The target is the aspartate carbamoyltransferase regulatory chain from Cuniculiplasma.

Target sequence: MSEEKVLKINKISDGIVIDHINPGAALEVLSVLKINGRDKLTVSVLMNVPSKKDGTKDIVKVENRKLAKKELDLISIVSPNATINVIEKFEIKEKFSVRIPREVRSIIKCSNQNCVTNSKEPVESSFKIEIEKNSEKFRCHYCERTMDIKEVRESLMK

Starting nanobody binder, numbered sequentially: QVQLVESGGGLVQAGGSLRLSCAASGLLIEYRSMGWFRQAPGKEREFVAAISMDGNTDYADSVKGRFTISRDNSKNTQYLQMNSLKPEDTAVYYCAASRSDSLTDIDVYDYWGQGTQVTVSS

Every structure and effect on binding described here comes from computation, not experiment.

What does D54E do in the binder's CDR2, where D54 rests against target K69?

Prediction: It is predicted to stabilize the complex and is carried forward. E54 still lies against K69, so the contacts do not explain the gain.

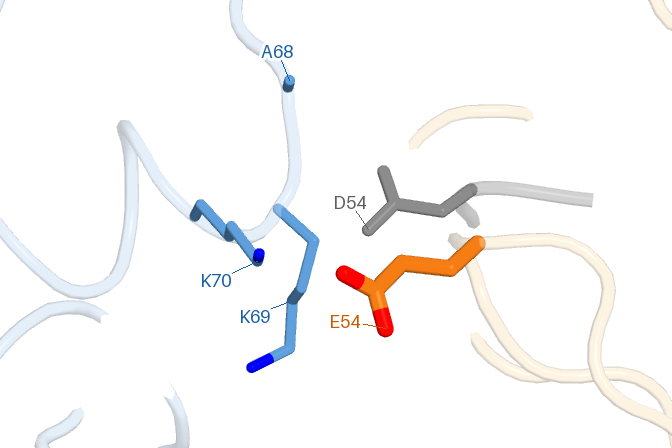
D54E beside target A68, K69 and K70, with the old side chain gray, the new one orange and target residues blue. Here and below, any dashes link polar atoms that lie close in one sampled model; the text goes by what most predictions agree on, which may be fewer bonds.

What about L28E+E30I+Y31F+S100I? Binder L28 nestles against target V86, K93 and E94, while E30 pairs with target K66. Y31 touches target L67, V86 and F96 and hydrogen-bonds to L67's backbone. S100 has no steady partner.

Prediction: This variant is expected to destabilize the complex greatly relative to the best design so far. No reliable pose emerges, but a charge at 28 and the removal of polar groups at 30 and 31 could all contribute.

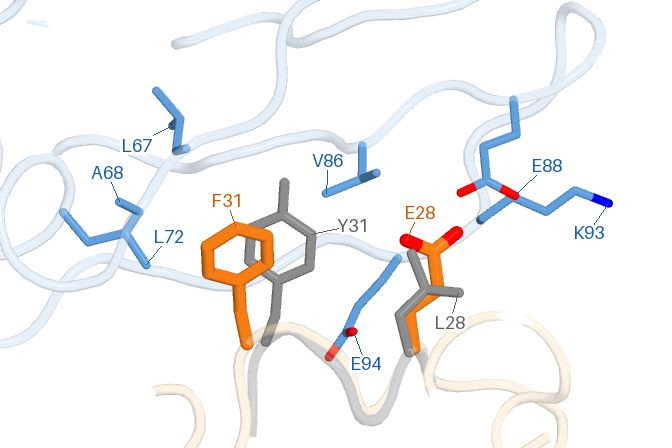
Y31F and L28E overlaid on the earlier pose, near target L67, V86 and E94.

How does L27H+Y31W+E54W fare, given that L27 grazes target K93 and E94, Y31 bonds to target L67, and E54 meets target K69?

Prediction: Severe destabilization is predicted, with no dependable placement. The tryptophans may be too bulky, though no edit is tested separately.

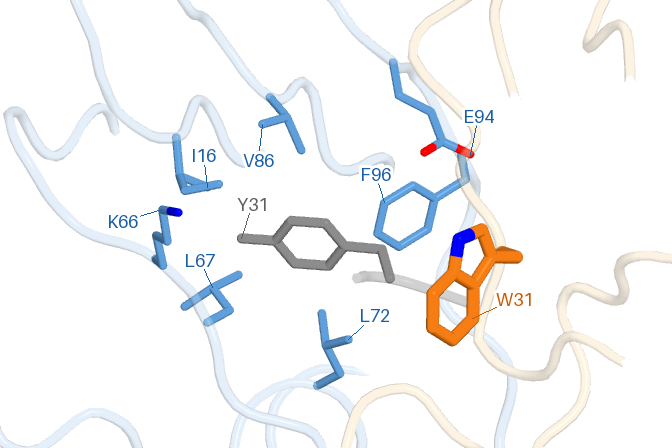
Y31W overlaid on the earlier pose, among target L67, V86 and F96.

What follows from L27F+L28F+R99I+S100A? Both leucines lie by target K93 and E94, binder R99 contacts target F96 and R99, and S100 is unpaired.

Prediction: Together these edits sharply destabilize the modelled complex, leaving its geometry uncertain. Crowding in CDR1 or lost CDR3 packing could be responsible.

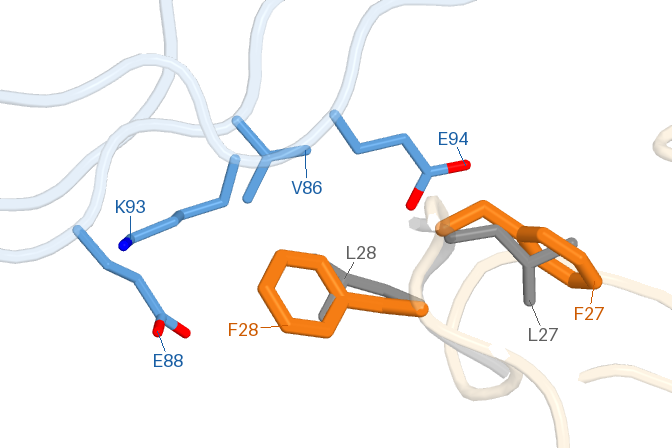
L28F and L27F near target V86, K93 and E94.

And L27I+E54D+S100G+D101L? L27 skims target E94, S100 lacks a partner, and both E54 and D101 meet target K69, the latter through a salt bridge.

Prediction: The variant is predicted to destabilize the complex. I27 settles against target E94 and D54 stays on target K69, but G100 and L101 only brush target R99 and R102, respectively. Losing the salt bridge, along with binder R99's contact with target F96, probably outweighs any gain.

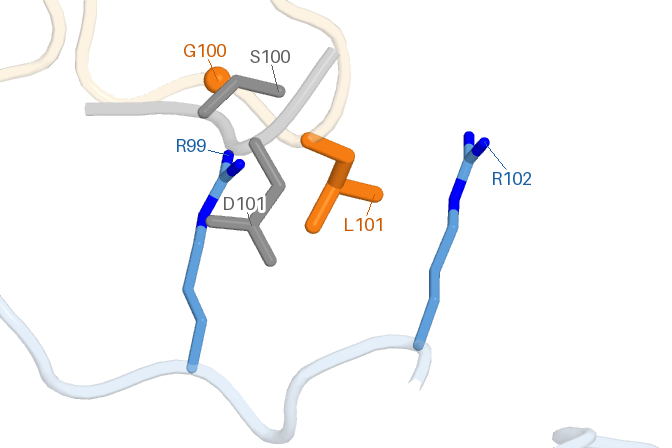
D101L and S100G near target R99 and R102, with the old binder overlaid on the new pose.

What happens with L27K+Y31F+S102I, where L27 lightly touches target K93 and E94, Y31 bonds to target L67, and S102 grazes target R102?

Prediction: The complex is predicted to be much less stable, and its pose is unresolved. Phenylalanine lacks the hydroxyl that likely makes Y31's hydrogen bond, but the other edits may share the blame.

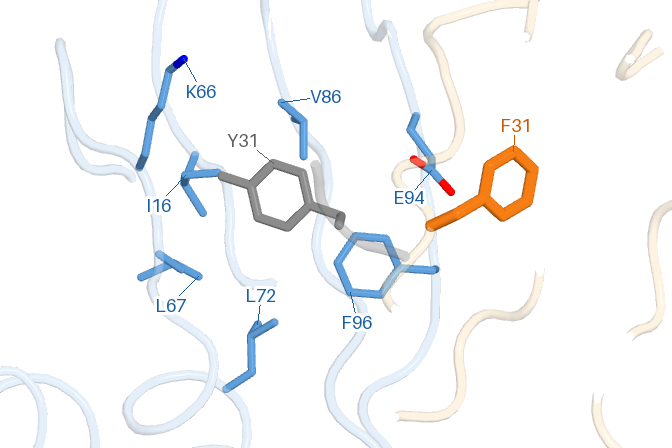
Y31F overlaid on the earlier pose, near target L67, V86 and F96.

What does R32Y do alone, replacing a CDR1 arginine that forms a salt bridge with target E94?

Prediction: It destabilizes the computed complex. Y32 lies against E94 and hydrogen-bonds to it, while binder Y31 loses its bond to target L67. A neutral contact seems a poor substitute for the charge pair.

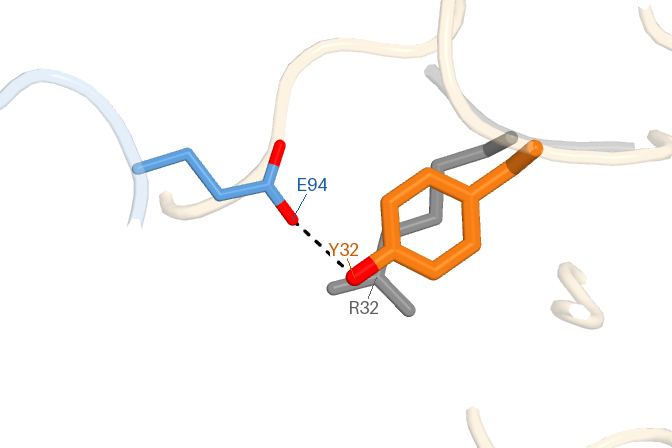
R32Y beside target E94.

How about M53Y+R99Y+S100G+T104G? Binder M53 sits against target A68, K69 and L72, and binder R99 against target F96 and R99. S100 and T104 make no lasting contact.

Prediction: A large destabilization is expected, and the binder cannot be placed reliably. Rigid rings may fit poorly where flexible side chains lay, or the glycines may loosen CDR3.

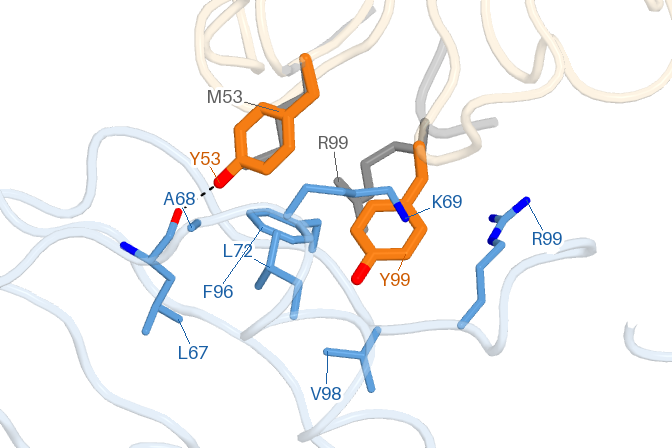
Binder R99Y and M53Y near target K69, L72, F96 and R99.

What comes of L28F+Y31R+R32H+E54W, when L28 and Y31 share target V86, R32 pairs with target E94, and E54 touches target K69?

Prediction: These edits are predicted to destabilize the complex heavily. Without a trustworthy pose, one can only infer that CDR1's packing and charge pairing suffer together.

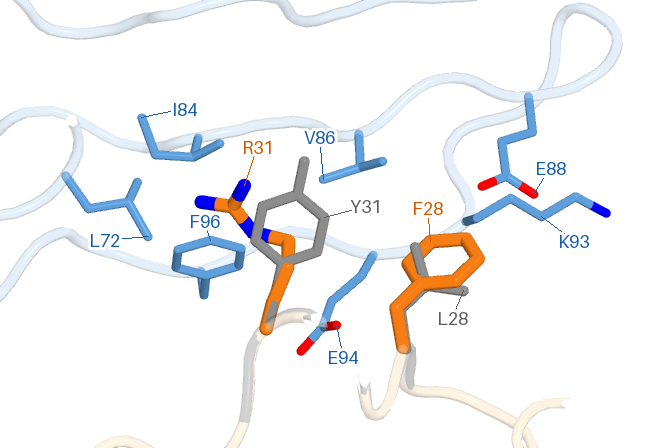
Y31R and L28F overlaid on the earlier pose, near target V86, E94 and F96.

What is the effect of L27M+Y31D+S100T+D101H? L27 and S100 make little or no contact, Y31 covers target L67, V86 and F96, and D101 pairs with target K69.

Prediction: Modelled stability falls steeply, with no clear binding arrangement. Aspartate would be a poor match for that hydrophobic patch, and removing the charge at 101 may add to the cost.

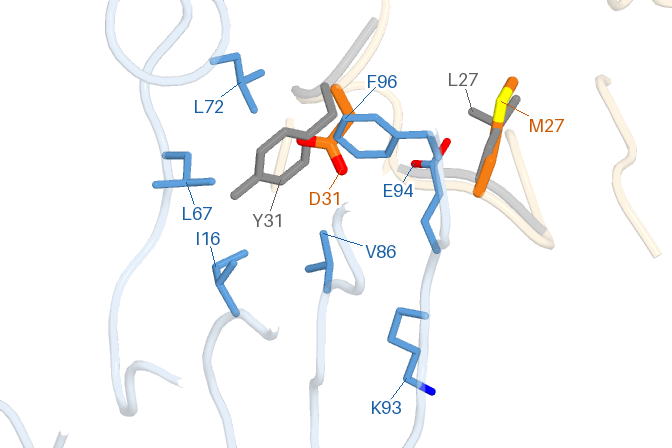
Y31D and L27M overlaid on the earlier pose, near target L67, K93 and F96.

Where does L28D+Y31N+R32Y+S102N lead? L28 and Y31 rest on target V86, R32 bridges to target E94, and S102 brushes target R102.

Prediction: The combination is expected to destabilize the complex greatly, and its contacts cannot be assigned. R32Y is already unfavorable alone, and small polar residues at 28 and 31 probably give up hydrophobic packing too.

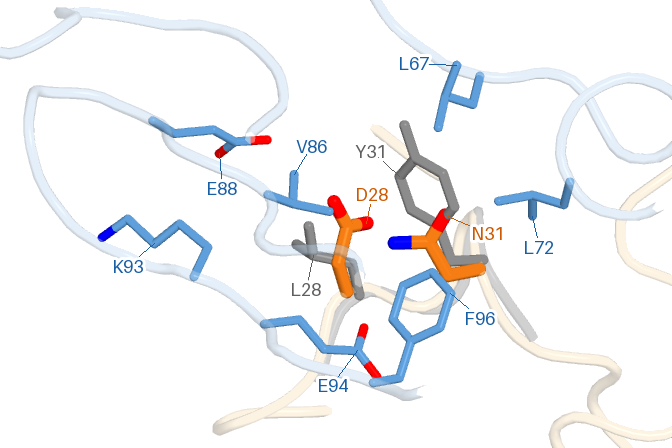
Y31N and L28D overlaid on the earlier pose, near target L67, V86 and E94.

What does L27T+S102E+D107S change, with L27 skimming target K93 and E94, S102 skimming target R102, and D107 making no steady contact?

Prediction: It is predicted to stabilize the complex and becomes the best design so far. T27 hydrogen-bonds to target E94, and E102 lies along target R102 in a salt bridge. Binder R99 also pairs with target E94, while S107 stays unengaged. Turning glancing contacts into complementary polar ones likely helps, though no single edit can be credited.

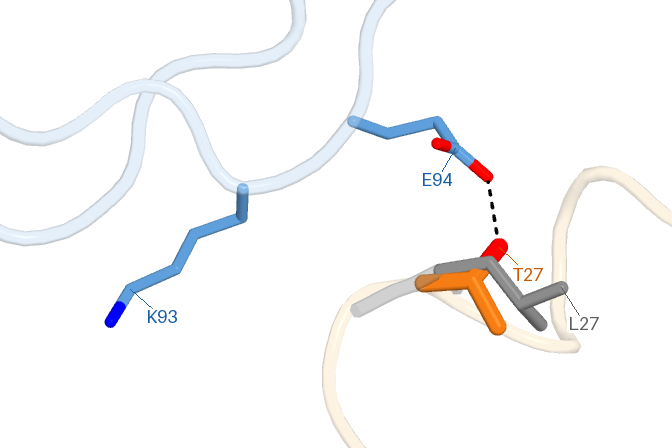
L27T beside target K93 and E94.

How does that design respond to T27V+L28D+N56S+E102L? T27 and L28's backbone both hydrogen-bond to target E94, N56 has no regular partner, and E102 pairs with target R102.

Prediction: Strong destabilization is predicted, without a credible pose. Valine and leucine cannot make the polar bonds they replace, and D28 would bring negative charge close to target E94. Any of these might matter.

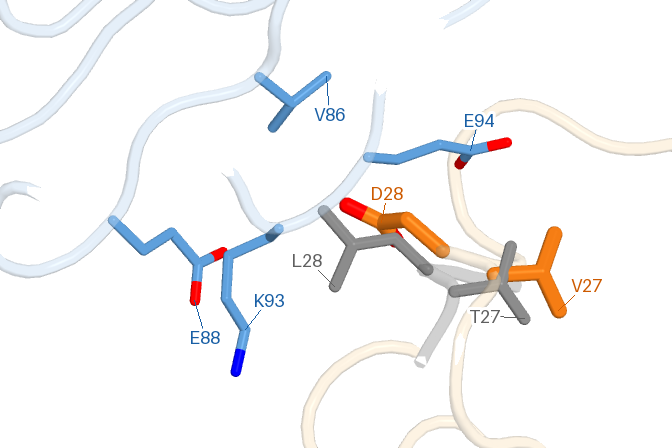
L28D and T27V near target V86, K93 and E94.

What about S52D+S98T+S100D+D105N, at CDR2 and CDR3 positions that all lack steady target contacts?

Prediction: The variant stabilizes the modelled complex, and all four edits are kept. Of the new residues only D100 engages, forming salt bridges with target R99 and R102. Binder D101 trades target K69 for a salt bridge and backbone hydrogen bond with target R102. E54 gains a bridge to target K70, while binder R99 loses its bridge to target E94. An acidic loop facing two arginines plausibly explains the gain, although the other edits may help indirectly.

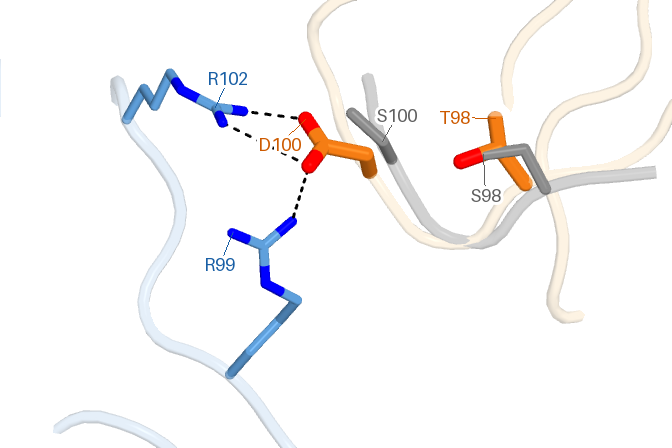
S100D and S98T near target R99 and R102.

What does L28F do alone, where leucine fits against target V86, K93 and E94 and bonds to E94 through its own backbone?

Prediction: This edit is predicted to destabilize the complex severely. F28 merely grazes E94, with the packing and backbone bond gone. Binder E30 settles against target K66 and escapes the like charge of target E88, but that does not compensate. The ring seems too large or rigid for the site.

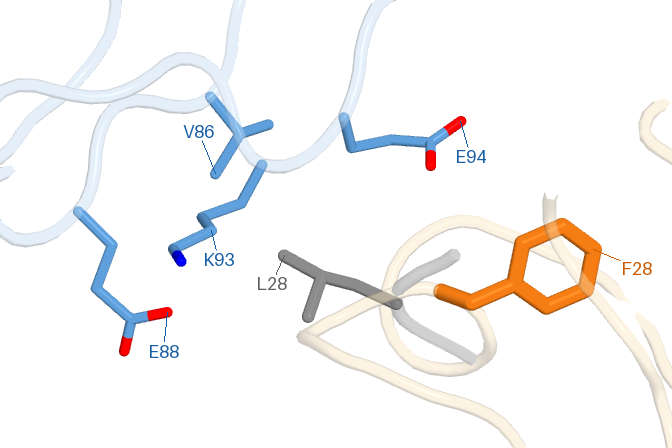
L28F among target V86, E88, K93 and E94.

Which design is best overall? It carries L27T+S52D+D54E+S98T+S100D+S102E+D105N+D107S and is predicted to form a far more stable complex than the start, with a confidently modelled interface.

Final sequence: QVQLVESGGGLVQAGGSLRLSCAASGTLIEYRSMGWFRQAPGKEREFVAAIDMEGNTDYADSVKGRFTISRDNSKNTQYLQMNSLKPEDTAVYYCAATRDDELTNISVYDYWGQGTQVTVSS

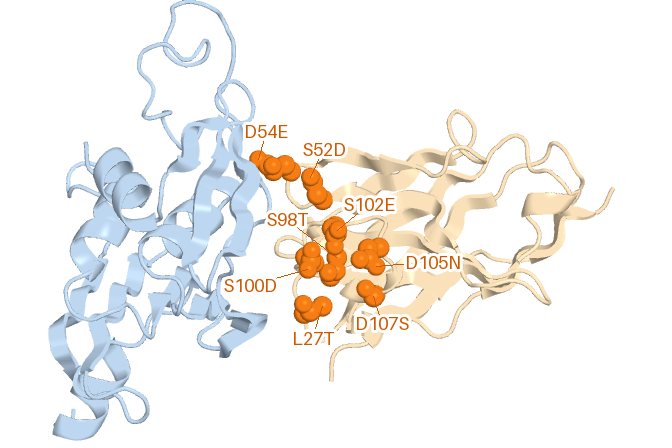
The final complex, target pale blue and binder pale orange, with side chains that differ from the start as orange spheres.

What does this target want from a binder?

The predictions favor a CDR1 with leucine at 28 against target V86, K93 and E94, and tyrosine at 31 on target L67, V86 and F96. Around these sit arginine at 32 and a small hydrogen-bonding residue at 27, both facing target E94, and glutamate at 30 facing target K66. In CDR2, M53 covers target K69 and L72, and glutamate is preferred to aspartate at 54. In CDR3, the favored design keeps binder R99 on target F96 and presents acidic residues at 100 to 102 to target R99 and R102.

The predictions argue most directly against phenylalanine at 28 and tyrosine at 32. They also disfavor acids at 28 and every tested replacement of Y31, though that evidence comes only from combined edits.